The target is a head decoration protein from Rhizobiaceae.

Target sequence: MVYTAPKLAGNFVLVEVHEILSRDEYTLKQDAAEYKVGTLVISEYATGAKTGKYVRATQTLVDAEAGADFAVVFDNVDASAADTKAAVFHQLGVVKGANLVLDASITVAETKALLAKQTIKVL

Starting antibody Fv, with VH and VL each numbered sequentially: VH: QVQLQQPGAELVKPGASVKLSCKASGYTFTDYRIHWVKQRPGHGLEWIGEIHPKYGIANYNEKIQKKATLTADKSSSTAFMQLSSLTSEDSAVYYCARGLSGRRLDVWGAGTTVTVSS VL: DILLTQSPAILSVSPGERVSFSCRASQSILLYLHWYQQRTNGSPRLLIKYAEILQSGIPSRFSGSGSGTDFTLSINSVESEDIANYYCQQGYSLPVTFGSGTKLEIK

Predicted complex (target, then binder):
């Protein structure tokens, strides 16, 4: 591949309405594994309420909280040392499903429904 | 194997209360909501409510007369629905079901047939 | 509350025919429409989740389509074991609601 570096950051974005609206800064929970560009993350819950942090989406987490919201990690993030603020894509656009980084328990087909509530179309 | 066990039948008198049980096995009980659904002959499926066993938070169908109280016991992996002030209109099959994202109901109990008669 | 209107109330077909079940929502529910089968004396069984995704263990002759307000469940070649009532259900907003059902009969 000729353009490895430019295609890594935001490589899943096909359309965004405007970066100020579509992107935000979220706190990613500490994790020994790097959050790769395109990683689907889900709002963390504790005691029945959102904590303000985001974790890798898994089918178990997706199924547990109907009120959870999602985001897609915009660039690689090393959160191994601490919870880390990072750029995410969270609304108002179109993403390439093939460029999403999903836990093995989640299919691209399911993400179409999950992201639709945030006005994100998955192609 | 995910299962929800319900007793098959309950016979109760008008004006009484009944507590229906739904015992979960084959998965982590506290990870998923339990929904309750009523089915009278000729009336289809009617959603009663849901409870999250981890937090004890319940949501009810406010459109229908509130007769149900939902609880969950983490230690026994059992959800309960108490129906109060029973009338003949409450004679039905009551299902519990495991709720997943999108509020889809992927595993159902066999249902408890409640018969309210004098 | 979101009303789900199923039509027709009864479908009567011969074995091997293709059949389609309609479900219409009173407002957009995006893809949050699920289909269930209930055989006589049985519990409902999830067939299709999120309008189009086949639940694990369900035969491939079942399929679903639609989004927004108009949804369709299809059986491409009906078998005798498919005799049942079929319900759509929305999970988009509380309260959860079901359609009135469509009964499938085999001639």
């Amino acid at each position: 591949m000729v353009y490895t570096a430019p295609k890594l950051a935001g490589n899943f974005v096909l359309v965004e309405v405007h970066e100020i609206l579509s992107r935000d800064e979220y706190t990613l929970k500490q994790d020994a594994a790097e959050y790769k560009v395109g990683t689907l993350v889900i709002s963390e819950y504790a005691t029945g309420a959102k904590t303000g942090k985001y974790v890798r989406a898994t089918q178990t987490l997706v199924d547990a909280e109907a009120g959870a919201d999602f985001a897609v990690v915009f660039d690689n993030v090393d959160a191994s040392a601490a919870d880390t603020k990072a750029a995410v894509f969270h609304q108002l656009g179109v993403v390439k499903g093939a460029n999403l980084v999903l836990d093995a328990s989640i299919t691209v087909a399911e993400t179409k429904a999950l992201l639709a509530k945030q006005t994100i179309k998955v192609l | 194997q995910v299962q929800l066990q319900q007793p098959g039948a309950e016979l109760v008198k008008p004006g009484a209360s009944v507590k229906l049980s739904c015992k979960a096995s084959g998965y982590t009980f506290t990870d998923y909501r339990i929904h309750w659904v009523k089915q009278r002959p000729g009336h289809g499926l009617e959603w009663i409510g849901e409870i999250h066993p981890k937090y004890g938070i319940a949501n009810y169908n406010e459109k229908i007369q509130k007769k149900a109280t939902l609880t969950a016991d983490k230690s026994s992996s059992t959800a309960f629905m108490q129906l109060s002030s029973l009338t003949s209109e409450d004679s039905a099959v009551y299902y519990c079901a495991r709720g997943l994202s999108g509020r889809r109901l992927d595993v159902w109990g066999a249902g408890t047939t409640v018969t309210v008669s004098s | 509350d979101i009303l789900l209107t199923q039509s027709p109330a009864i479908l009567s077909v011969s074995p091997g025919e293709r059949v389609s079940f309609s479900c219409r929502a009173s407002q957009s529910i995006l893809l949050y429409l699920h289909w269930y089968q209930q055989r006589t004396n049985g519990s409902p069984r999830l067939l299709i989740k999120y309008a189009e995704i086949l639940q694990s263990g369900i035969p491939s002759r079942f399929s679903g389509s639609g989004s927004g307000t108009d949804f369709t469940l299809s059986i491409n070649s009906v078998e005798s074991e498919d005799i049942a009532n079929y319900y759509c259900q929305q999970g988009y907003s509380l309260p959860v609601t079901f359609g009135s059902g469509t009964k499938l009969e085999i001639k």

All structures and binding outcomes here are computational predictions, and none has been measured.

In the starting template, VH Tyr32 rests against target Asp63, and VL Tyr50 against target Glu110 and Ala113. If VH Y32D and VL Y50F were made, would binding suffer?

Prediction: Yes, badly, and the variant has no reliable pose. Aspartate may repel target Asp63, while phenylalanine lacks tyrosine's hydroxyl, but this trial cannot separate the two effects.

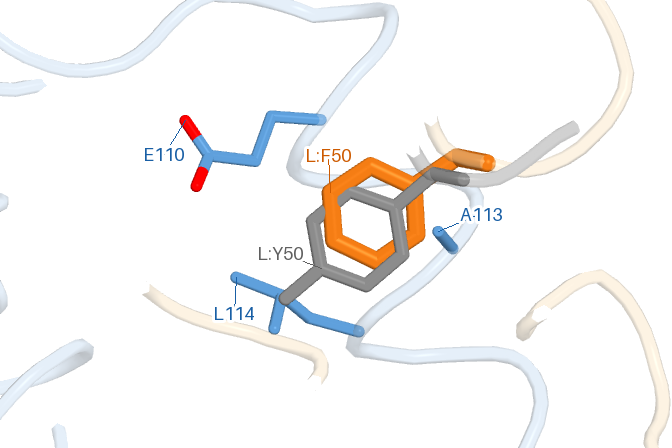
VL Y50F near target Glu110, Ala113 and Leu114, with the old side chain gray, the new one orange and the target blue. The close-ups each come from a single predicted structure, whose polar contacts are dashed; the discussion ignores those that don't recur across predictions.

VH Tyr55 lies against the target loop at Thr47 and Gly48, while VH Ile57 makes no lasting contact. Is VH Y55K with VH I57L a gain-of-affinity pair?

Prediction: No, it reduces affinity, and the pose is uncertain. A flexible lysine may cover this loop less well than a flat ring.

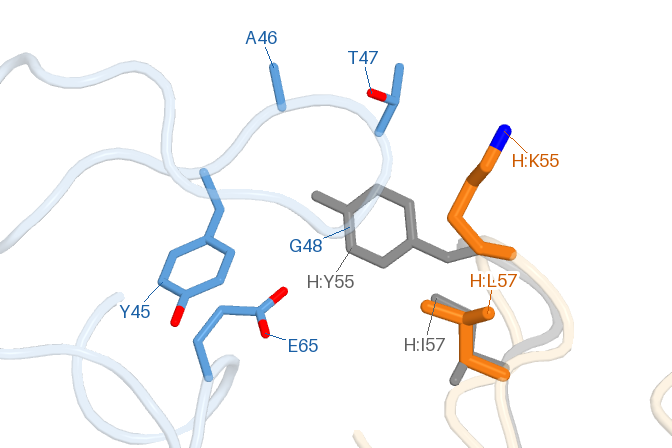
VH Y55K and I57L near target residues Tyr45 to Gly48 and Glu65.

VH His52 hydrogen-bonds to the backbone of target Ala64, and VH Ile57 is not engaged. How is the thermodynamic favourability of binding affected by VH H52F with VH I57S?

Prediction: It goes up, and this variant becomes the template. VH Phe52 only grazes target Ala64 and Glu65, and VH Ser57 makes no stable contact. With a hydrogen bond gone, the contacts do not explain the gain.

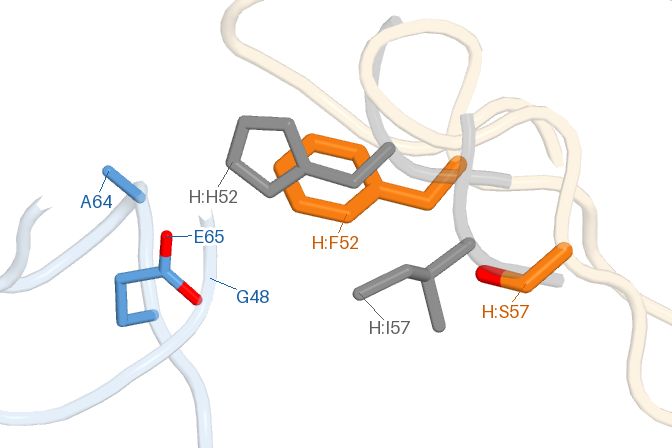
VH H52F and I57S near target Gly48, Ala64 and Glu65.

VH Asp31 brushes target Asp63 and Ala64. VH Ser101 sits against target Val62 and Asp63, hydrogen-bonding to the latter through both backbone and side chain. Would VH D31E with VH S101D hurt binding?

Prediction: Yes, binding would suffer. VH Glu31 only skims Ala64. VH Asp101 keeps the Val62 contact and backbone bond but loses the side-chain bond, and VL Tyr50 leaves target Glu110. An added carboxylate is probably unwelcome near these target acids.

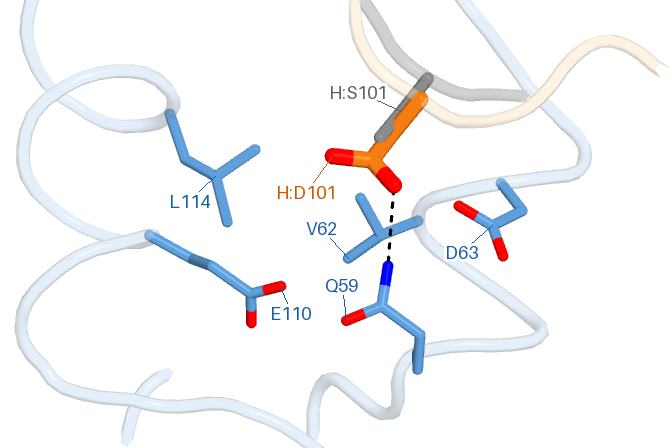
VH S101D near target Val62, Asp63 and Glu110.

VH Leu100 leans on target Asp63, which VH Asp31 touches lightly along with Ala64. Do VH D31N and VH L100K together gain affinity?

Prediction: Yes, affinity improves, and both enter the template. VH Lys100 keeps the packing and adds a salt bridge to Asp63, while VH Asn31 grazes target Thr60, Asp63 and Ala64. Removing a negative charge and adding a positive one could each suit this acidic patch.

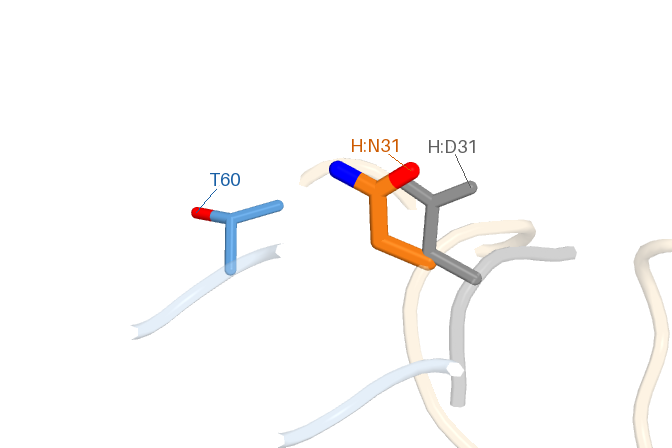
VH D31N beside target Thr60.

VH Asn31 makes only those light contacts, while VL Leu30 covers target Ala116 and Lys117. What do VH N31D and VL L30S do to the favourability of binding?

Prediction: It goes down. VH Asp31 meets Thr60, but VL Ser30 scarcely reaches the helix, and VL Tyr32 loses its hold on target Ala113. VH Arg33 gains a salt bridge to target Glu65 as VH Tyr55 loses its hydrogen bond there. Thinner helix coverage or the restored negative charge could be responsible.

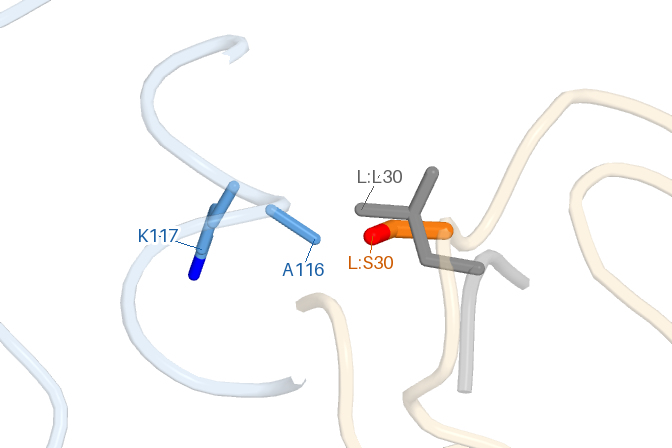
VL L30S beside target Ala116 and Lys117.

VH Tyr32 packs against target Asp63, next to the lightly engaged VH Asn31. If VH N31L and VH Y32K were made, would binding suffer?

Prediction: Yes, it would weaken. VH Leu31 just brushes target Thr60 and Ala64, while VH Lys32 packs and forms a salt bridge with Asp63. Since VH Lys100 already pairs with that acid, another lysine may add too little to offset losing the ring or the polar asparagine.

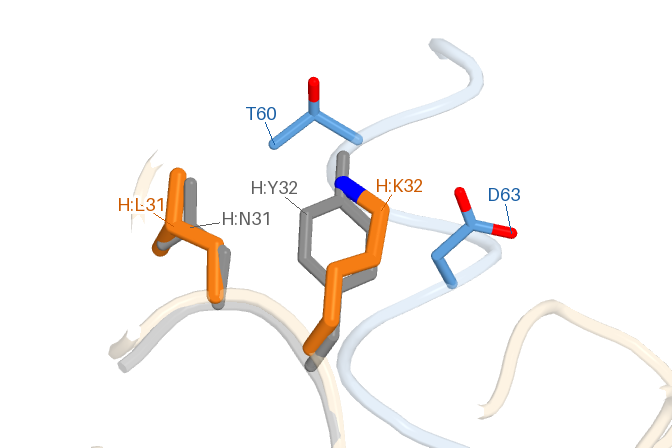
VH N31L and Y32K beside target Thr60 and Asp63.

In the current template, VH Phe52 rests on target Ala64 and VH Lys100 pairs with target Asp63. Is reverting them, by VH F52H and VH K100L, a gain in affinity?

Prediction: No, affinity falls sharply. VH His52 only grazes target Glu65, and VH Leu100 packs without a salt bridge. VH Arg104 takes up Asp63, but VH Tyr55 loses its Glu65 bond. At least one of the two reverted residues appears important.

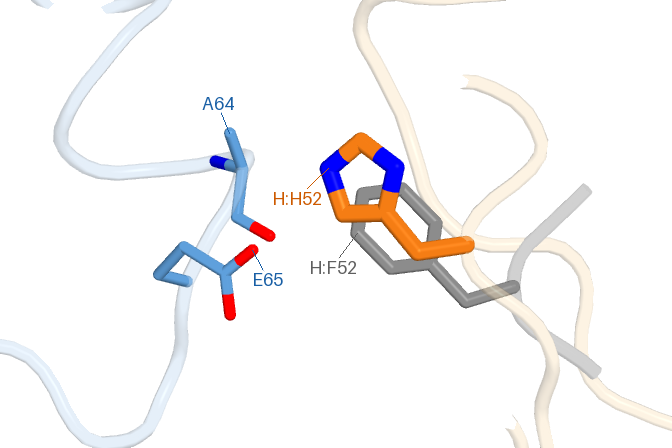
VH F52H near target Ala64 and Glu65.

VL Leu31 contacts target Lys112 and Ala113, and VL Tyr50 contacts Glu110 and Ala113 on the same helix. How do VL L31G and VL Y50V affect the favourability of binding?

Prediction: It drops steeply, leaving no dependable pose. Alanine's small side chain leaves room for bulky partners, and shrinking two of them probably uncovers target Ala113.

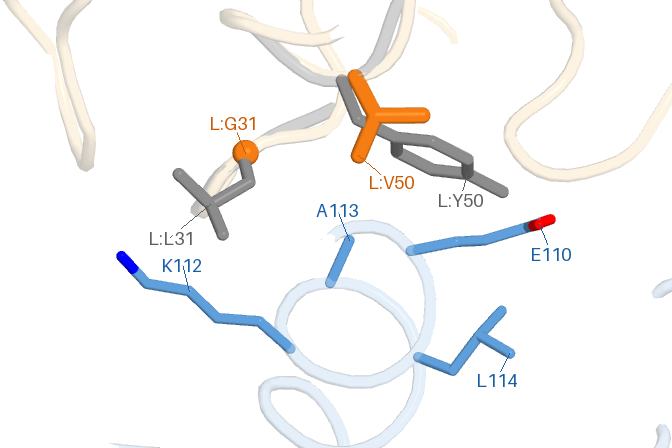
VL L31G and Y50V, overlaid on the template's pose, near target Glu110 and Lys112 to Leu114.

Alongside VL Tyr50, VL Ile53 lies against target Ala109 and Glu110. Would binding suffer from VL Y50A with VL I53N?

Prediction: Yes, severely, and the pose cannot be trusted. Losing a ring and a branched hydrocarbon likely strips nonpolar cover from this end of the helix.

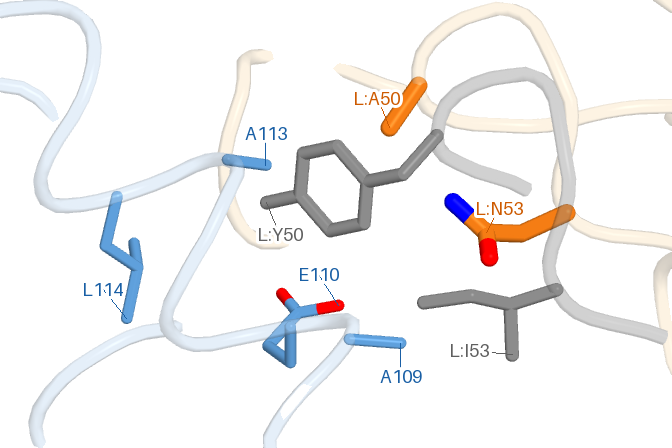
VL Y50A and I53N near target Ala109, Glu110, Ala113 and Leu114.

VH Phe52 touches target Ala64, and VL Tyr92 lies along target Lys117. Is VH F52R with VL Y92I a gain-of-affinity pair?

Prediction: No, it reduces affinity. VH Arg52 keeps the Ala64 contact and forms a salt bridge with target Glu65, which VH Tyr55 releases, and VH Arg104 pairs with target Asp63. VL Ile92 hardly reaches Lys117. The new charge pairs apparently do not repay the loss of two rings.

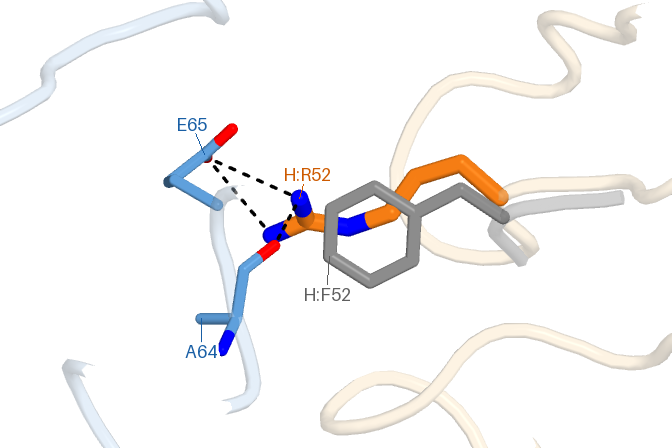
VH F52R beside target Ala64 and Glu65.

VH Arg33 hydrogen-bonds to the backbone of target Ala64, while VL Ile53 covers target Ala109 and Glu110. How is the favourability of binding affected by VH R33K and VL I53V?

Prediction: It goes down a long way. VH Lys33 merely brushes Ala64 and VL Val53 merely brushes Ala109, although VH Asn31 settles onto target Thr60. Both replacements are conservative but shorter, suggesting that reach matters at one or both sites.

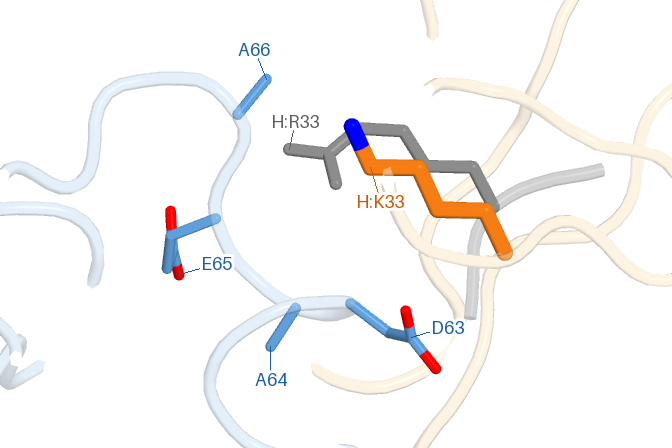
VH R33K near target residues Asp63 to Ala66.

VL Leu30 covers target Ala116 and Lys117. VL Tyr32 packs against target Ala113 and Lys117 and hydrogen-bonds to the Ala113 backbone. If VL L30Y and VL Y32V were made, would binding suffer?

Prediction: Yes, greatly. VL Tyr30 keeps leucine's contacts, but VL Val32 retains only Lys117. VH gains salt bridges to target Asp63 and Glu65, though VH Tyr55 loses its Glu65 bond. The lost grip on Ala113 is a plausible cause.

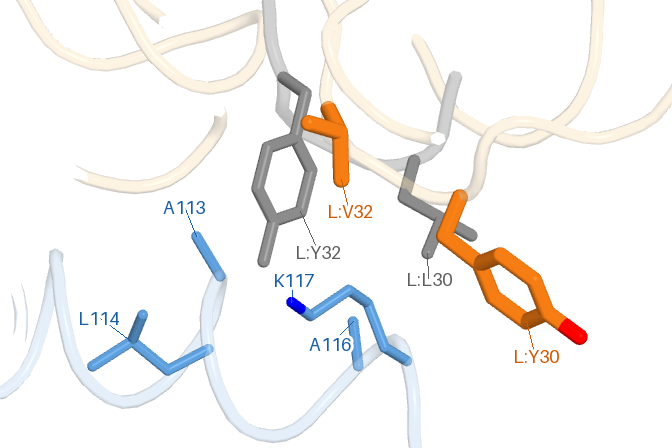
VL L30Y and Y32V near target Ala113, Ala116 and Lys117.

VL Leu31 spans target Lys112 and Ala113, and VL Tyr92 rests on target Lys117. Do VL L31P and VL Y92W gain affinity?

Prediction: No, they reduce it substantially. VL Trp92 keeps its packing and adds a backbone hydrogen bond to Lys117, but VL Pro31 reaches only Ala113. VL Leu30 loses Lys117, and VL Glu52 loses its salt bridge to Lys112. Proline may distort the first VL loop.

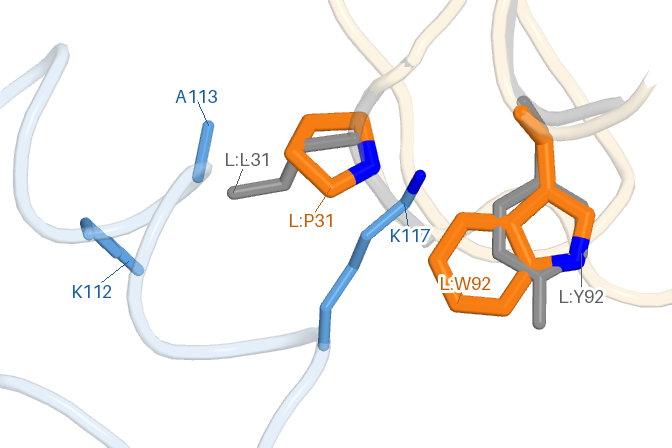
VL L31P and Y92W near target Lys112, Ala113 and Lys117.

VH Phe52 sits on target Ala64, and VL Tyr32 holds target Ala113 and Lys117. What happens to the favourability of binding with VH F52L and VL Y32D?

Prediction: It goes down. VH Leu52 only skims Ala64 and Glu65. VL Asp32 forms a salt bridge with Lys117 but gives up Ala113, and VL Tyr92 loses its Lys117 contact. A charge pair seems a poor substitute for ring packing here, though the VH replacement may contribute.

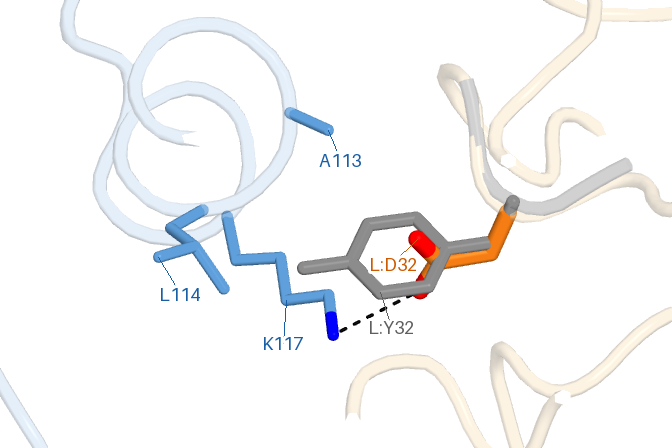
VL Y32D near target Ala113, Leu114 and Lys117.

VH Arg103 lies close to the like-charged target Lys117, while VH Arg104 forms a salt bridge with target Glu110. Would VH R103L with VH R104S hurt binding?

Prediction: No, binding would actually improve, making this the template. VH Leu103 packs against target Ala66, and VH Ser104 has no lasting contact. VH Asn31 gains Thr60, VH Arg33 pairs with Glu65, and VH Tyr55 shifts its hydrogen bond from Glu65 to the Thr47 backbone. VH Ser101 loses its side-chain bond to Asp63. Relieved repulsion and new packing may outweigh the lost salt bridge.

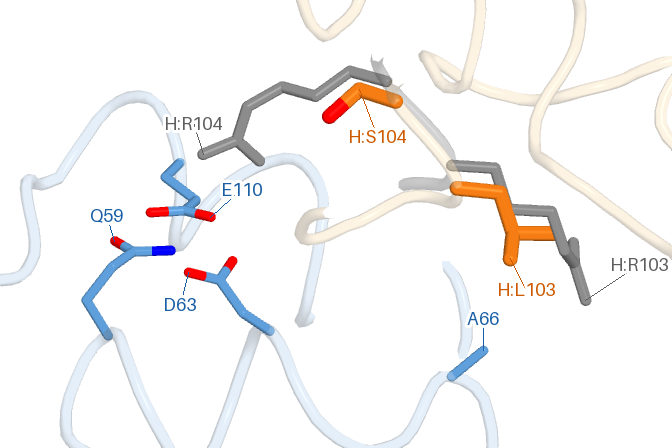
VH R103L and R104S near target Asp63, Ala66 and Glu110.

VH Tyr55 now packs against target Thr47 and Gly48 and bonds to both backbones. VH Ser101 contacts target Val62 and Asp63 and hydrogen-bonds to target Glu110. Is VH Y55H with VH S101R a gain-of-affinity pair?

Prediction: No, it reduces affinity. VH His55 touches Gly48 and bonds to Glu65 instead. VH Arg101 adds target Phe70 and the backbones of Val62 and Ala68, but loses Glu110. VH Asn31, Arg33 and Leu103 each lose a contact, so arginine's bulk may displace its neighbours, while histidine holds the loop less fully.

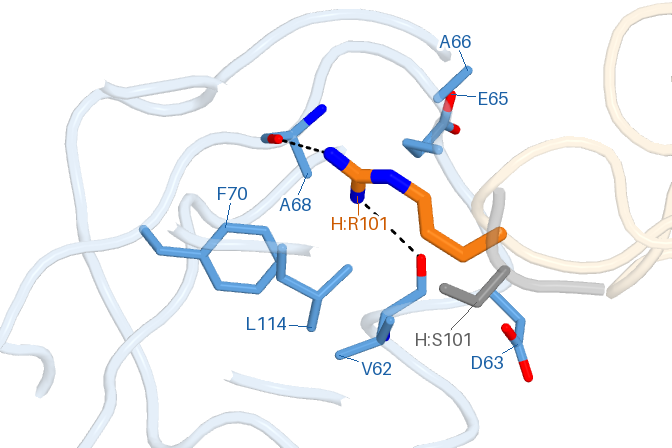
VH S101R near target Val62, Asp63, Ala68 and Phe70.

The best design carries VH D31N, H52F, I57S, L100K, R103L and R104S, with VL unchanged. It is predicted to bind far better than the start, with a confidently modelled interface.

Final sequence: VH: QVQLQQPGAELVKPGASVKLSCKASGYTFTNYRIHWVKQRPGHGLEWIGEIFPKYGSANYNEKIQKKATLTADKSSSTAFMQLSSLTSEDSAVYYCARGKSGLSLDVWGAGTTVTVSS VL: DILLTQSPAILSVSPGERVSFSCRASQSILLYLHWYQQRTNGSPRLLIKYAEILQSGIPSRFSGSGSGTDFTLSINSVESEDIANYYCQQGYSLPVTFGSGTKLEIK

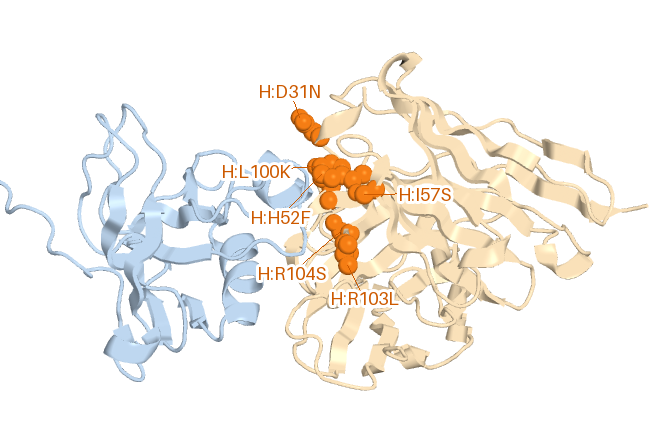
The final complex, with the target pale blue, the binder pale orange and side chains that differ from the start as orange spheres.

On the target helix from Ala109 to Lys117, the predictions favor broad nonpolar and aromatic cover: VL Leu30, Leu31 and Ile53, with tyrosines at VL 32, 50 and 92. VL Lys49 and Glu52 add salt bridges to target Glu110 and Lys112.

Around target Asp63 and Glu65, they favor well-placed positive charges at VH Lys100 and Arg33, supported by VH Tyr32, a neutral Asn31 and a small, hydrogen-bonding Ser101. VH Tyr55 holds the target loop at Thr47 and Gly48, and VH Leu103 covers target Ala66. Phenylalanine fares best at VH 52, although it makes no firm contact in the final model.

The predictions disfavor added acids near target Asp63, positive charge near target Lys117, smaller side chains or proline along the VL-bound helix, and exchanging a ring for a salt bridge. Because every trial pairs two replacements, these preferences for single positions remain inferences.